Reshaping a minibinder against a Desulfitobacterium transcriptional regulator

A phenylalanine on a loop, with a second phenylalanine right beside it, is the landmark of our site. The target is a putative transcriptional regulator from Desulfitobacterium, and the binder is a helical miniprotein of 83 residues. Every structure and every change in binding here is a prediction, and none has been measured.

Here is the target: MGVKNRLKEIRHQMFFDKKKDIAEFLGLAPANYSRYEHQHVQPSLEMALKMARKLNMKVEDIVYLEESPDE

And here is the starting binder: SEEEEARRELEAFKEELERYEEALKRKAGSLSKAERELLEKLEQIISFLDEVLASDEMVETLELFEFYHRKLREEFEEAEAAQ

Backbone model:
Amino acid sequence: MGVKNRLKEIRHQMFFDKKKDIAEFLGLAPANYSRYEHQHVQPSLEMALKMARKLNMKVEDIVYLEESPDE
Amino acid sequence: SEEEEARRELEAFKEELERYEEALKRKAGSLSKAERELLEKLEQIISFLDEVLASDEMVETLELFEFYHRKLREEFEEAEAAQ
């Protein structure tokens, strides 16, 4: 439940072999990027909007609300 | 125009990437693992660049392709230096 992101899938779709490369492109320290990719933390709204702009994607392609089992 | 300038830059990137691809293909069966991976990546990114050149997103993607070009150039130059 809560916010999730698709950064792992996006990295592969955008041909970034290594996490450090997409981190560099996004202007993030590799460790911080890695925490997003493993879902340990989620990007803030501002960060997600910046990622969307740099990747030329919609913000909803990067972050989403995970469905609640209790709906 | 901004779109015309982006197209020229993207086409220049494509020409550079195609030169790297051609150089690697001439080595054929003597490619290292790193060179084979680089060749595969070049083919994928050139294909994506062709899609962008046929689209209305050239300006929006220019920064991304500038980044790709810089990284692939570094990889290609490293591969040549290892010979």
């Amino acid at each position: 439940m809560g916010v999730k992101n698709r950064l792992k899938e996006i990295r592969h779709q955008m041909f970034f072999d290594k996490k450090k490369d997409i981190a560099e492109f996004l202007g993030l320290a590799p460790a911080n990027y890695s925490r997003y990719e493993h879902q340990h933390v989620q990007p803030s709204l501002e960060m997600a909007l910046k990622m969307a702009r740099k990747l030329n994607m919609k913000v909803e392609d990067i972050v989403y609300l995970e469905e609640s089992p209790d709906e | 125009s901004e779109e015309e300038e982006a197209r020229r830059e993207l086409e220049a990137f494509k020409e550079e990437l195609e030169r790297y691809e051609e150089a690697l293909k001439r080595k054929a069966g003597s490619l290292s693992k790193a060179e084979r991976e680089l060749l595969e990546k070049l083919e994928q990114i050139i294909s994506f660049l062709d899609e962008v050149l046929a689209s209305d997103e050239m300006v929006e993607t220019l920064e991304l392709f500038e980044f790709y070009h810089r990284k692939l150039r570094e990889e290609f130059e490293e591969a040549e230096a290892a010979q």

The binder's second helix gathers around the target's Phe15 and reaches its Asp17. The third helix lies across the target's Met14, Phe16 and Phe25, with the target's Asp21 and Glu24 toward one end and its Lys54 and Asn56 toward the other. All mutations are in the binder, and each design is built on and compared with the best so far, which we call the working design.

We begin with Phe67Gly, in the third helix, where the ring rests against the target's Phe16, Asp21, Glu24 and Phe25. The result is a large predicted loss, and the binder can no longer be placed reliably. Glycine probably costs both a broad contact surface and some helix stability.

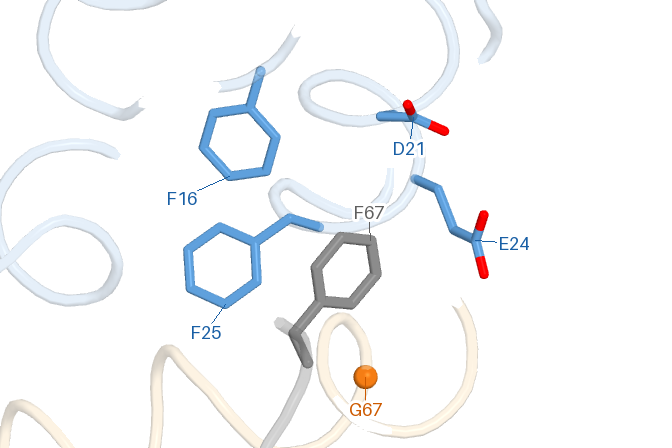
Phe67Gly is laid onto the earlier pose by target Phe16, Asp21, Glu24 and Phe25, with the old side chain gray, the new one orange and target residues blue. Dashes in these pictures mark polar contacts in a single prediction; a bond that most other predictions lack is treated as absent in the text.

Glu60Phe replaces a third-helix glutamate that only grazes the target's Asn56. It is computed to be strongly unfavorable. No dependable complex emerges, and so slight an original contact does not explain why.

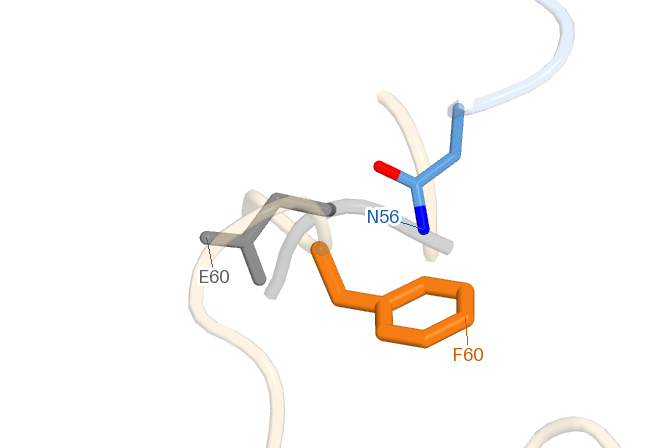
Glu60Phe is laid onto the earlier pose beside target Asn56.

Next comes Glu57Tyr/Leu64Phe. The glutamate, in a loop, hydrogen-bonds to the target's Asn56, and the leucine nestles among the target's Met14, Phe16 and Phe25. Together they give a large predicted loss. The tyrosine hardly reaches Asn56, the phenylalanine keeps the leucine's neighbors, and the binder's Tyr68 shifts its hydrogen bond from the backbone of target Met14 to that of Phe15. The bulkier ring may displace the helix, though either mutation could be responsible.

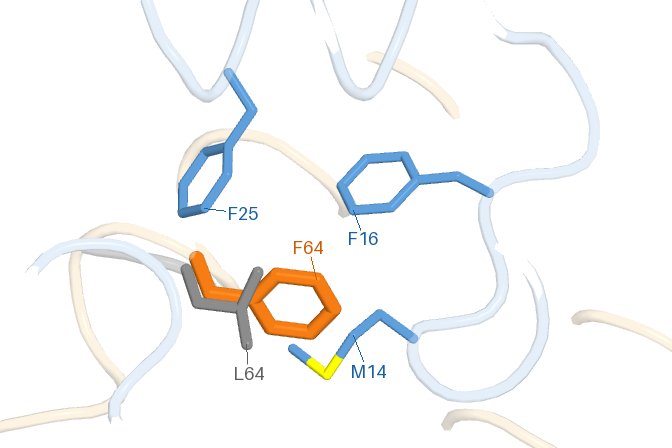
Leu64Phe is shown with target Met14, Phe16 and Phe25.

Thr61Phe changes a third-helix residue that leans on the target's Asn56. Here we get a predicted gain, and this becomes the working design. The ring also lies against Asn56, while the binder's Glu57 gives up its hydrogen bond there. One possible reason is that threonine, branched close to the backbone, suits a helix less well.

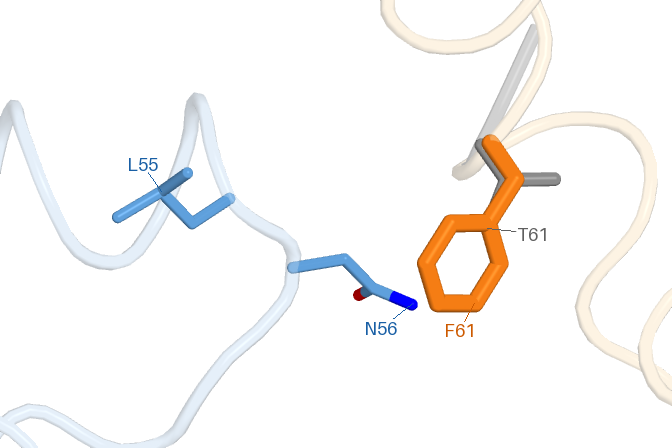
Thr61Phe is shown with target Leu55 and Asn56.

Glu37Lys/Glu66Gln alters glutamates in the second and third helices, neither in lasting contact with the target. The pair is computed to be favorable, and we carry both forward. The new residues make no lasting contact either, so any explanation is indirect, perhaps a benefit from reducing the binder's negative charge.

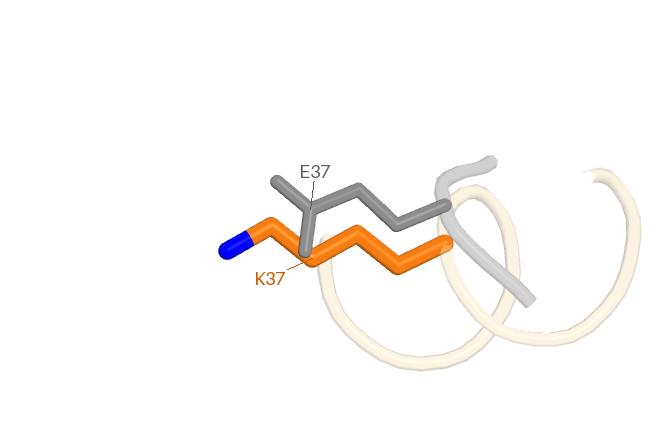
Glu37Lys is shown with no target residue near enough to draw.

Now consider Lys41Phe/Glu63Arg/Leu64Ala/Phe67His. The lysine and glutamate form salt bridges with the target's Asp17 and Lys54, respectively, while the leucine and phenylalanine cover its Phe16 and Phe25. The predicted loss is large, with no trustworthy arrangement of the two chains. Charge pairing and hydrophobic cover are disturbed together, so we cannot apportion the blame.

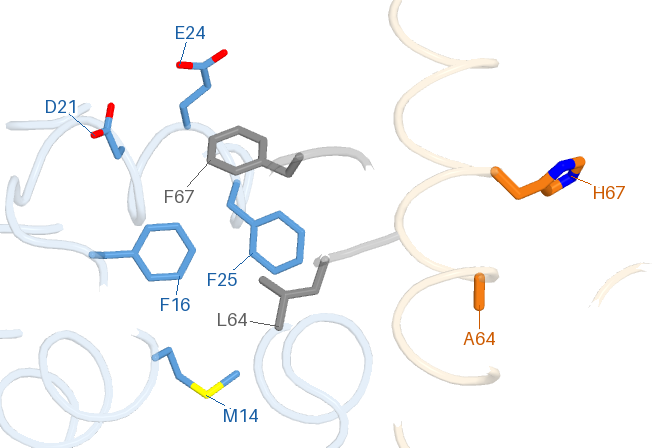
Phe67His and Leu64Ala are laid onto the earlier pose by target Met14, Phe16, Asp21, Glu24 and Phe25.

Leu64Glu changes only the leucine that meets the target's Phe16 and Phe25. It is computed to be highly unfavorable, and the binder's position becomes uncertain. A carboxylate would presumably have to shed water against those rings, with no partner to compensate.

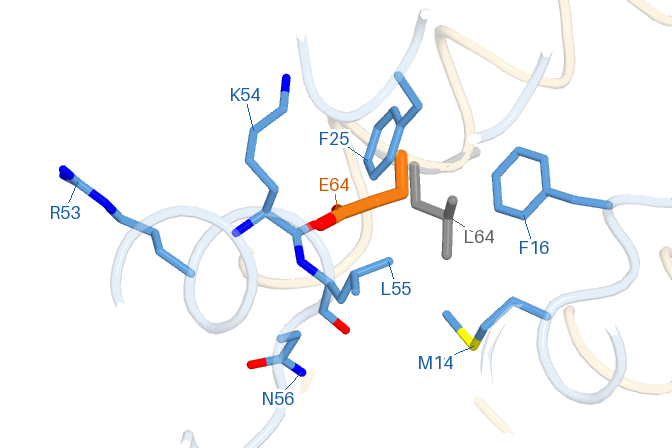
Leu64Glu is laid onto the earlier pose among target residues including Met14, Phe16, Phe25 and Lys54.

In Arg19Ala/Gln44Gly/Glu60Gln/Phe61Asn, the first-helix arginine has no steady partner on the target, the glutamine touches the target's Phe15, and the other two touch its Asn56. Predicted binding is essentially unchanged, so the working design stays. Asn61 keeps the contact with target Asn56, while Gly44 and Gln60 only brush their neighbors. The binder's Lys41 and Tyr68 settle against target Phe15 and Met14, which may offset what is lost.

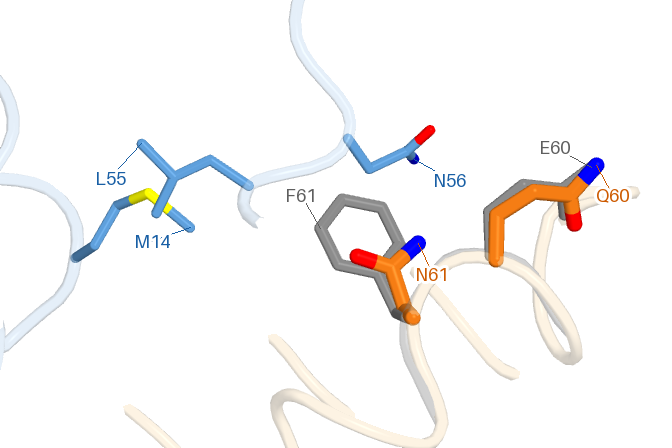
Phe61Asn and Glu60Gln are shown with target Met14, Leu55 and Asn56.

Ile45Met/Glu57Arg/Glu60Thr/Leu64Lys replaces an isoleucine on the target's Phe15, two glutamates by its Asn56, and the leucine on its Phe16 and Phe25. We see a large predicted loss and no convincing complex. A charge at binder position 64 is again a plausible cause, although it is not isolated here.

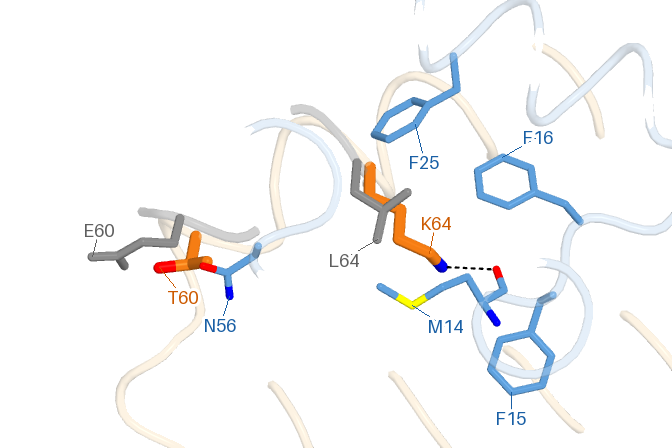
Leu64Lys and Glu60Thr are shown with target Met14, Phe15, Phe16, Phe25 and Asn56.

With Gln44Leu/Ile45Tyr/Phe61Gln/Phe67Ile, we change two neighbors of the target's Phe15, a neighbor of its Asn56, and the ring spanning its Phe16 and Phe25. This is computed to be strongly unfavorable, leaving the binding mode unresolved. Tyrosine might crowd Phe15, or isoleucine might cover too little of the aromatic patch.

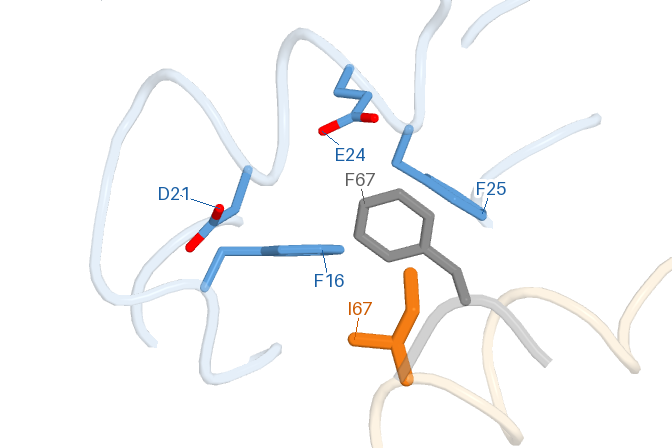
Phe67Ile is shown with target Phe16, Asp21, Glu24 and Phe25.

Then we have Ala12Ser/Gln44Gly/Glu51Lys/Glu60Gln. The binder's Ala12 and Glu51 have no regular target contact, while its Gln44 meets target Phe15 and its Glu60 meets target Asn56. The set brings a predicted gain, and all four mutations enter the working design. Gly44 scarcely touches Phe15, Gln60 stays against Asn56, and the binder's Glu75 comes near the like-charged target Asp17. These contacts do not explain the gain. Since Gln44Gly and Glu60Gln also appeared in a neutral design, the accompanying mutations seem to matter.

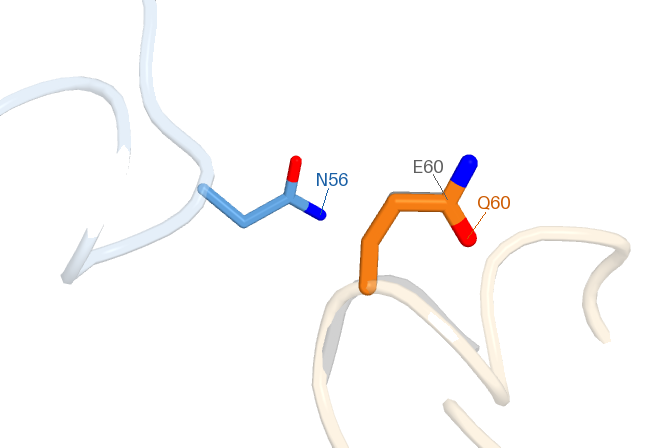
Glu60Gln is shown beside target Asn56.

Tyr68Phe removes a hydroxyl from the third helix. The tyrosine hydrogen-bonds to the backbone of the target's Met14 and lies against that residue and Phe16. The outcome is a predicted loss. The new ring retains only the Phe16 contact, which suggests that the hydroxyl anchors this side chain to the target's backbone.

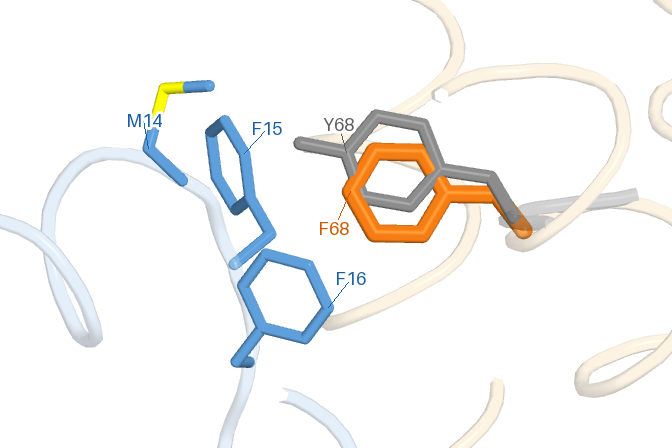
Tyr68Phe is shown with target Met14, Phe15 and Phe16.

One turn along, Lys71Tyr replaces a lysine that forms salt bridges with the target's Asp21 and Glu24, close to its Lys20. The mutation is computed to be very unfavorable. Tyrosine finds a hydrogen bond to the backbone of target Phe15, but the salt bridges vanish and the binder's Glu75 now sits near Asp21. That acidic patch apparently needs a positive partner.

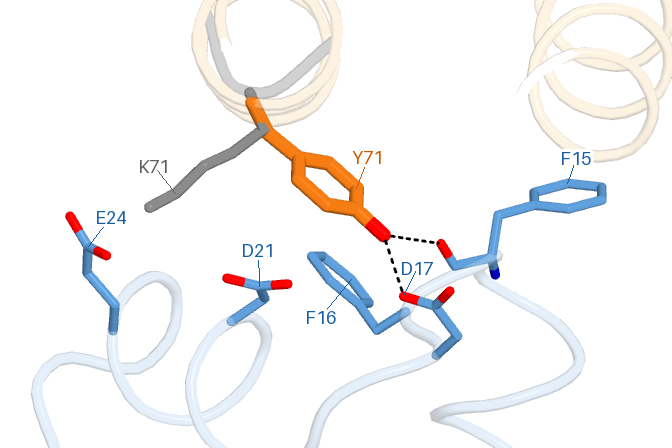
Lys71Tyr is shown with target Phe15, Phe16, Asp17, Asp21 and Glu24.

Glu63Asp shortens the side chain that pairs with the target's Lys54. Predicted binding holds about level, and the mutation is not kept. Aspartate merely skims target Phe25 and Lys54, so the salt bridge seems dispensable in this setting.

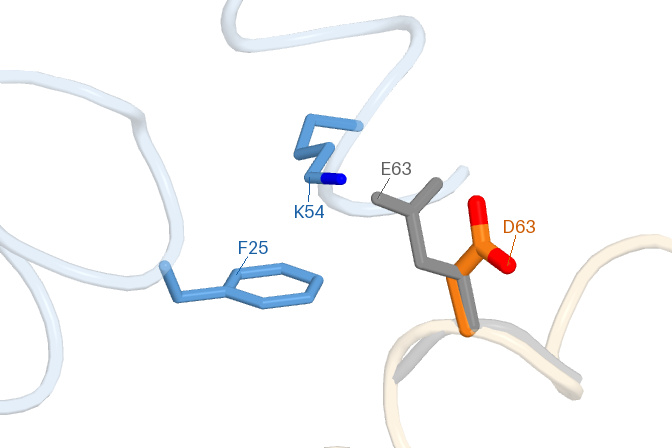
Glu63Asp is shown with target Phe25 and Lys54.

Lys25Arg falls in the first helix, at a position without steady target contact. There is no appreciable predicted change, and we keep the lysine. Arginine preserves the charge and likewise stays off the target, which probably accounts for the result.

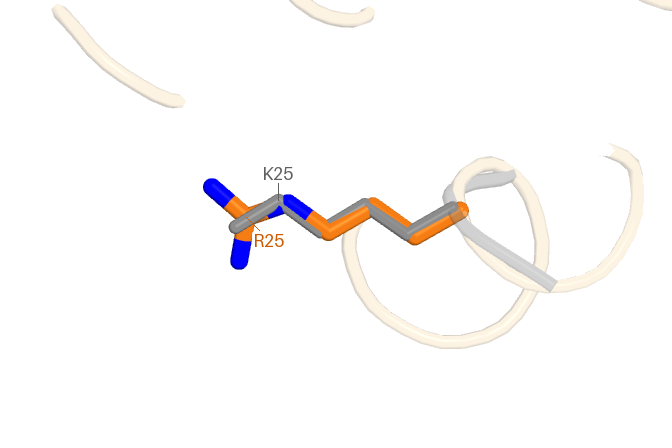
Lys25Arg is shown with no target residue within drawing range.

Phe61Ile/Glu63Asp changes the ring on the target's Asn56 along with the partner of its Lys54. A large predicted loss follows. Isoleucine still touches Asn56 and the binder's Glu57 regains its hydrogen bond there, while aspartate again makes no salt bridge. Because Glu63Asp alone is neutral, suspicion falls on isoleucine, branched like the original threonine, or on the combination.

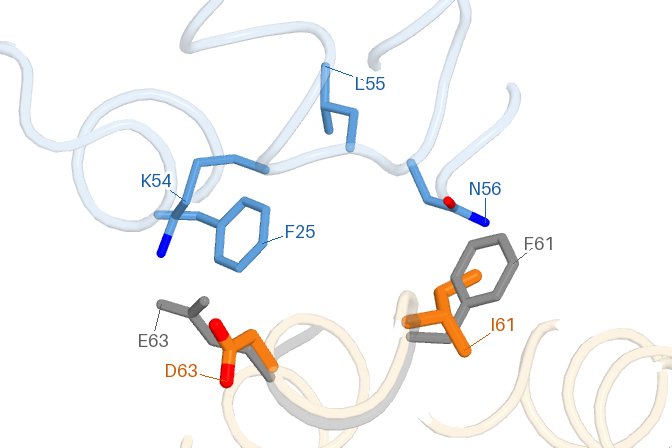
Glu63Asp and Phe61Ile are shown with target Phe25, Lys54, Leu55 and Asn56.

Leu64Gln/Lys71Arg alters the leucine on the target's Phe16 and Phe25 and the lysine bridging its Asp21 and Glu24. The pair is computed to be strongly unfavorable. Glutamine keeps only Phe25, and arginine pairs only with Asp21. Thinner hydrophobic cover and poorer charge pairing may both contribute.

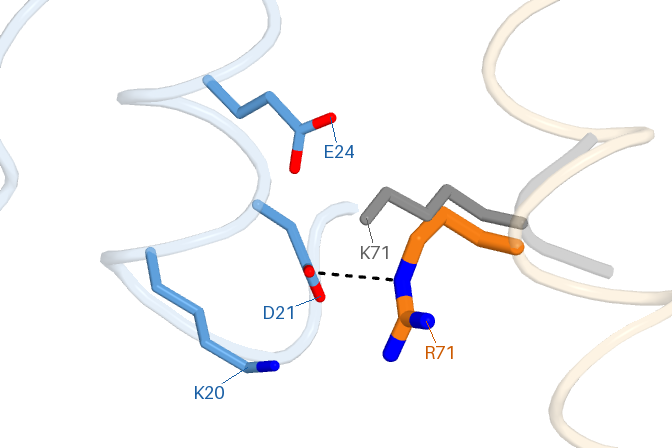
Lys71Arg is shown with target Lys20, Asp21 and Glu24.

The best design overall is therefore Ala12Ser/Glu37Lys/Gln44Gly/Glu51Lys/Glu60Gln/Thr61Phe/Glu66Gln, a large predicted gain over the start, with a confidently modelled interface.

Its sequence is: SEEEEARRELESFKEELERYEEALKRKAGSLSKAERKLLEKLEGIISFLDKVLASDEMVQFLELFQFYHRKLREEFEEAEAAQ

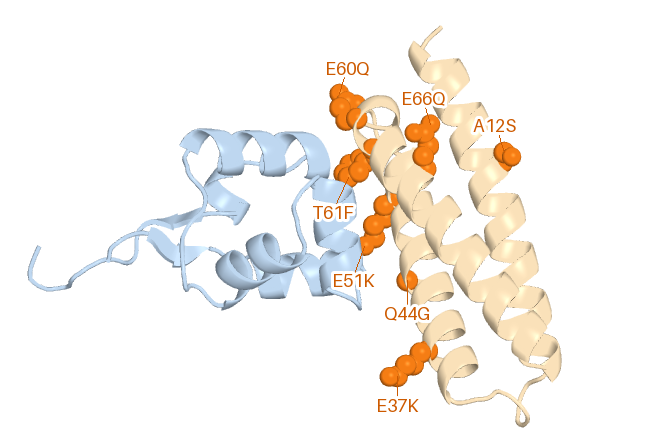
The final complex has the target in pale blue and the binder in pale orange, with side chains that differ from the start as orange spheres.

So what does this target want? The predictions favor a third helix that lays Leu64 and Phe67 over the target's Phe16 and Phe25, offers the hydroxyl of Tyr68 to the backbone of target Met14, and presents Lys71 to target Asp21 and Glu24. On the second helix, hydrophobic Ile45 and Phe48 meet target Phe15 and Lys41 pairs with target Asp17, though none of these is tested alone.

Beside target Asn56, the predictions prefer phenylalanine to threonine at binder position 61, with asparagine tolerated in one combination, and they accept glutamate or glutamine at 60. The side chain at 44 and the salt bridge from 63 look less important. A less negative binder may also help, although that rests on grouped mutations. What the predictions argue against is a charge at 64, stripping the ring from 67 or the hydroxyl from 68, trading the lysine at 71 for tyrosine, phenylalanine at 60 and, more tentatively, a side chain branched near the backbone at 61.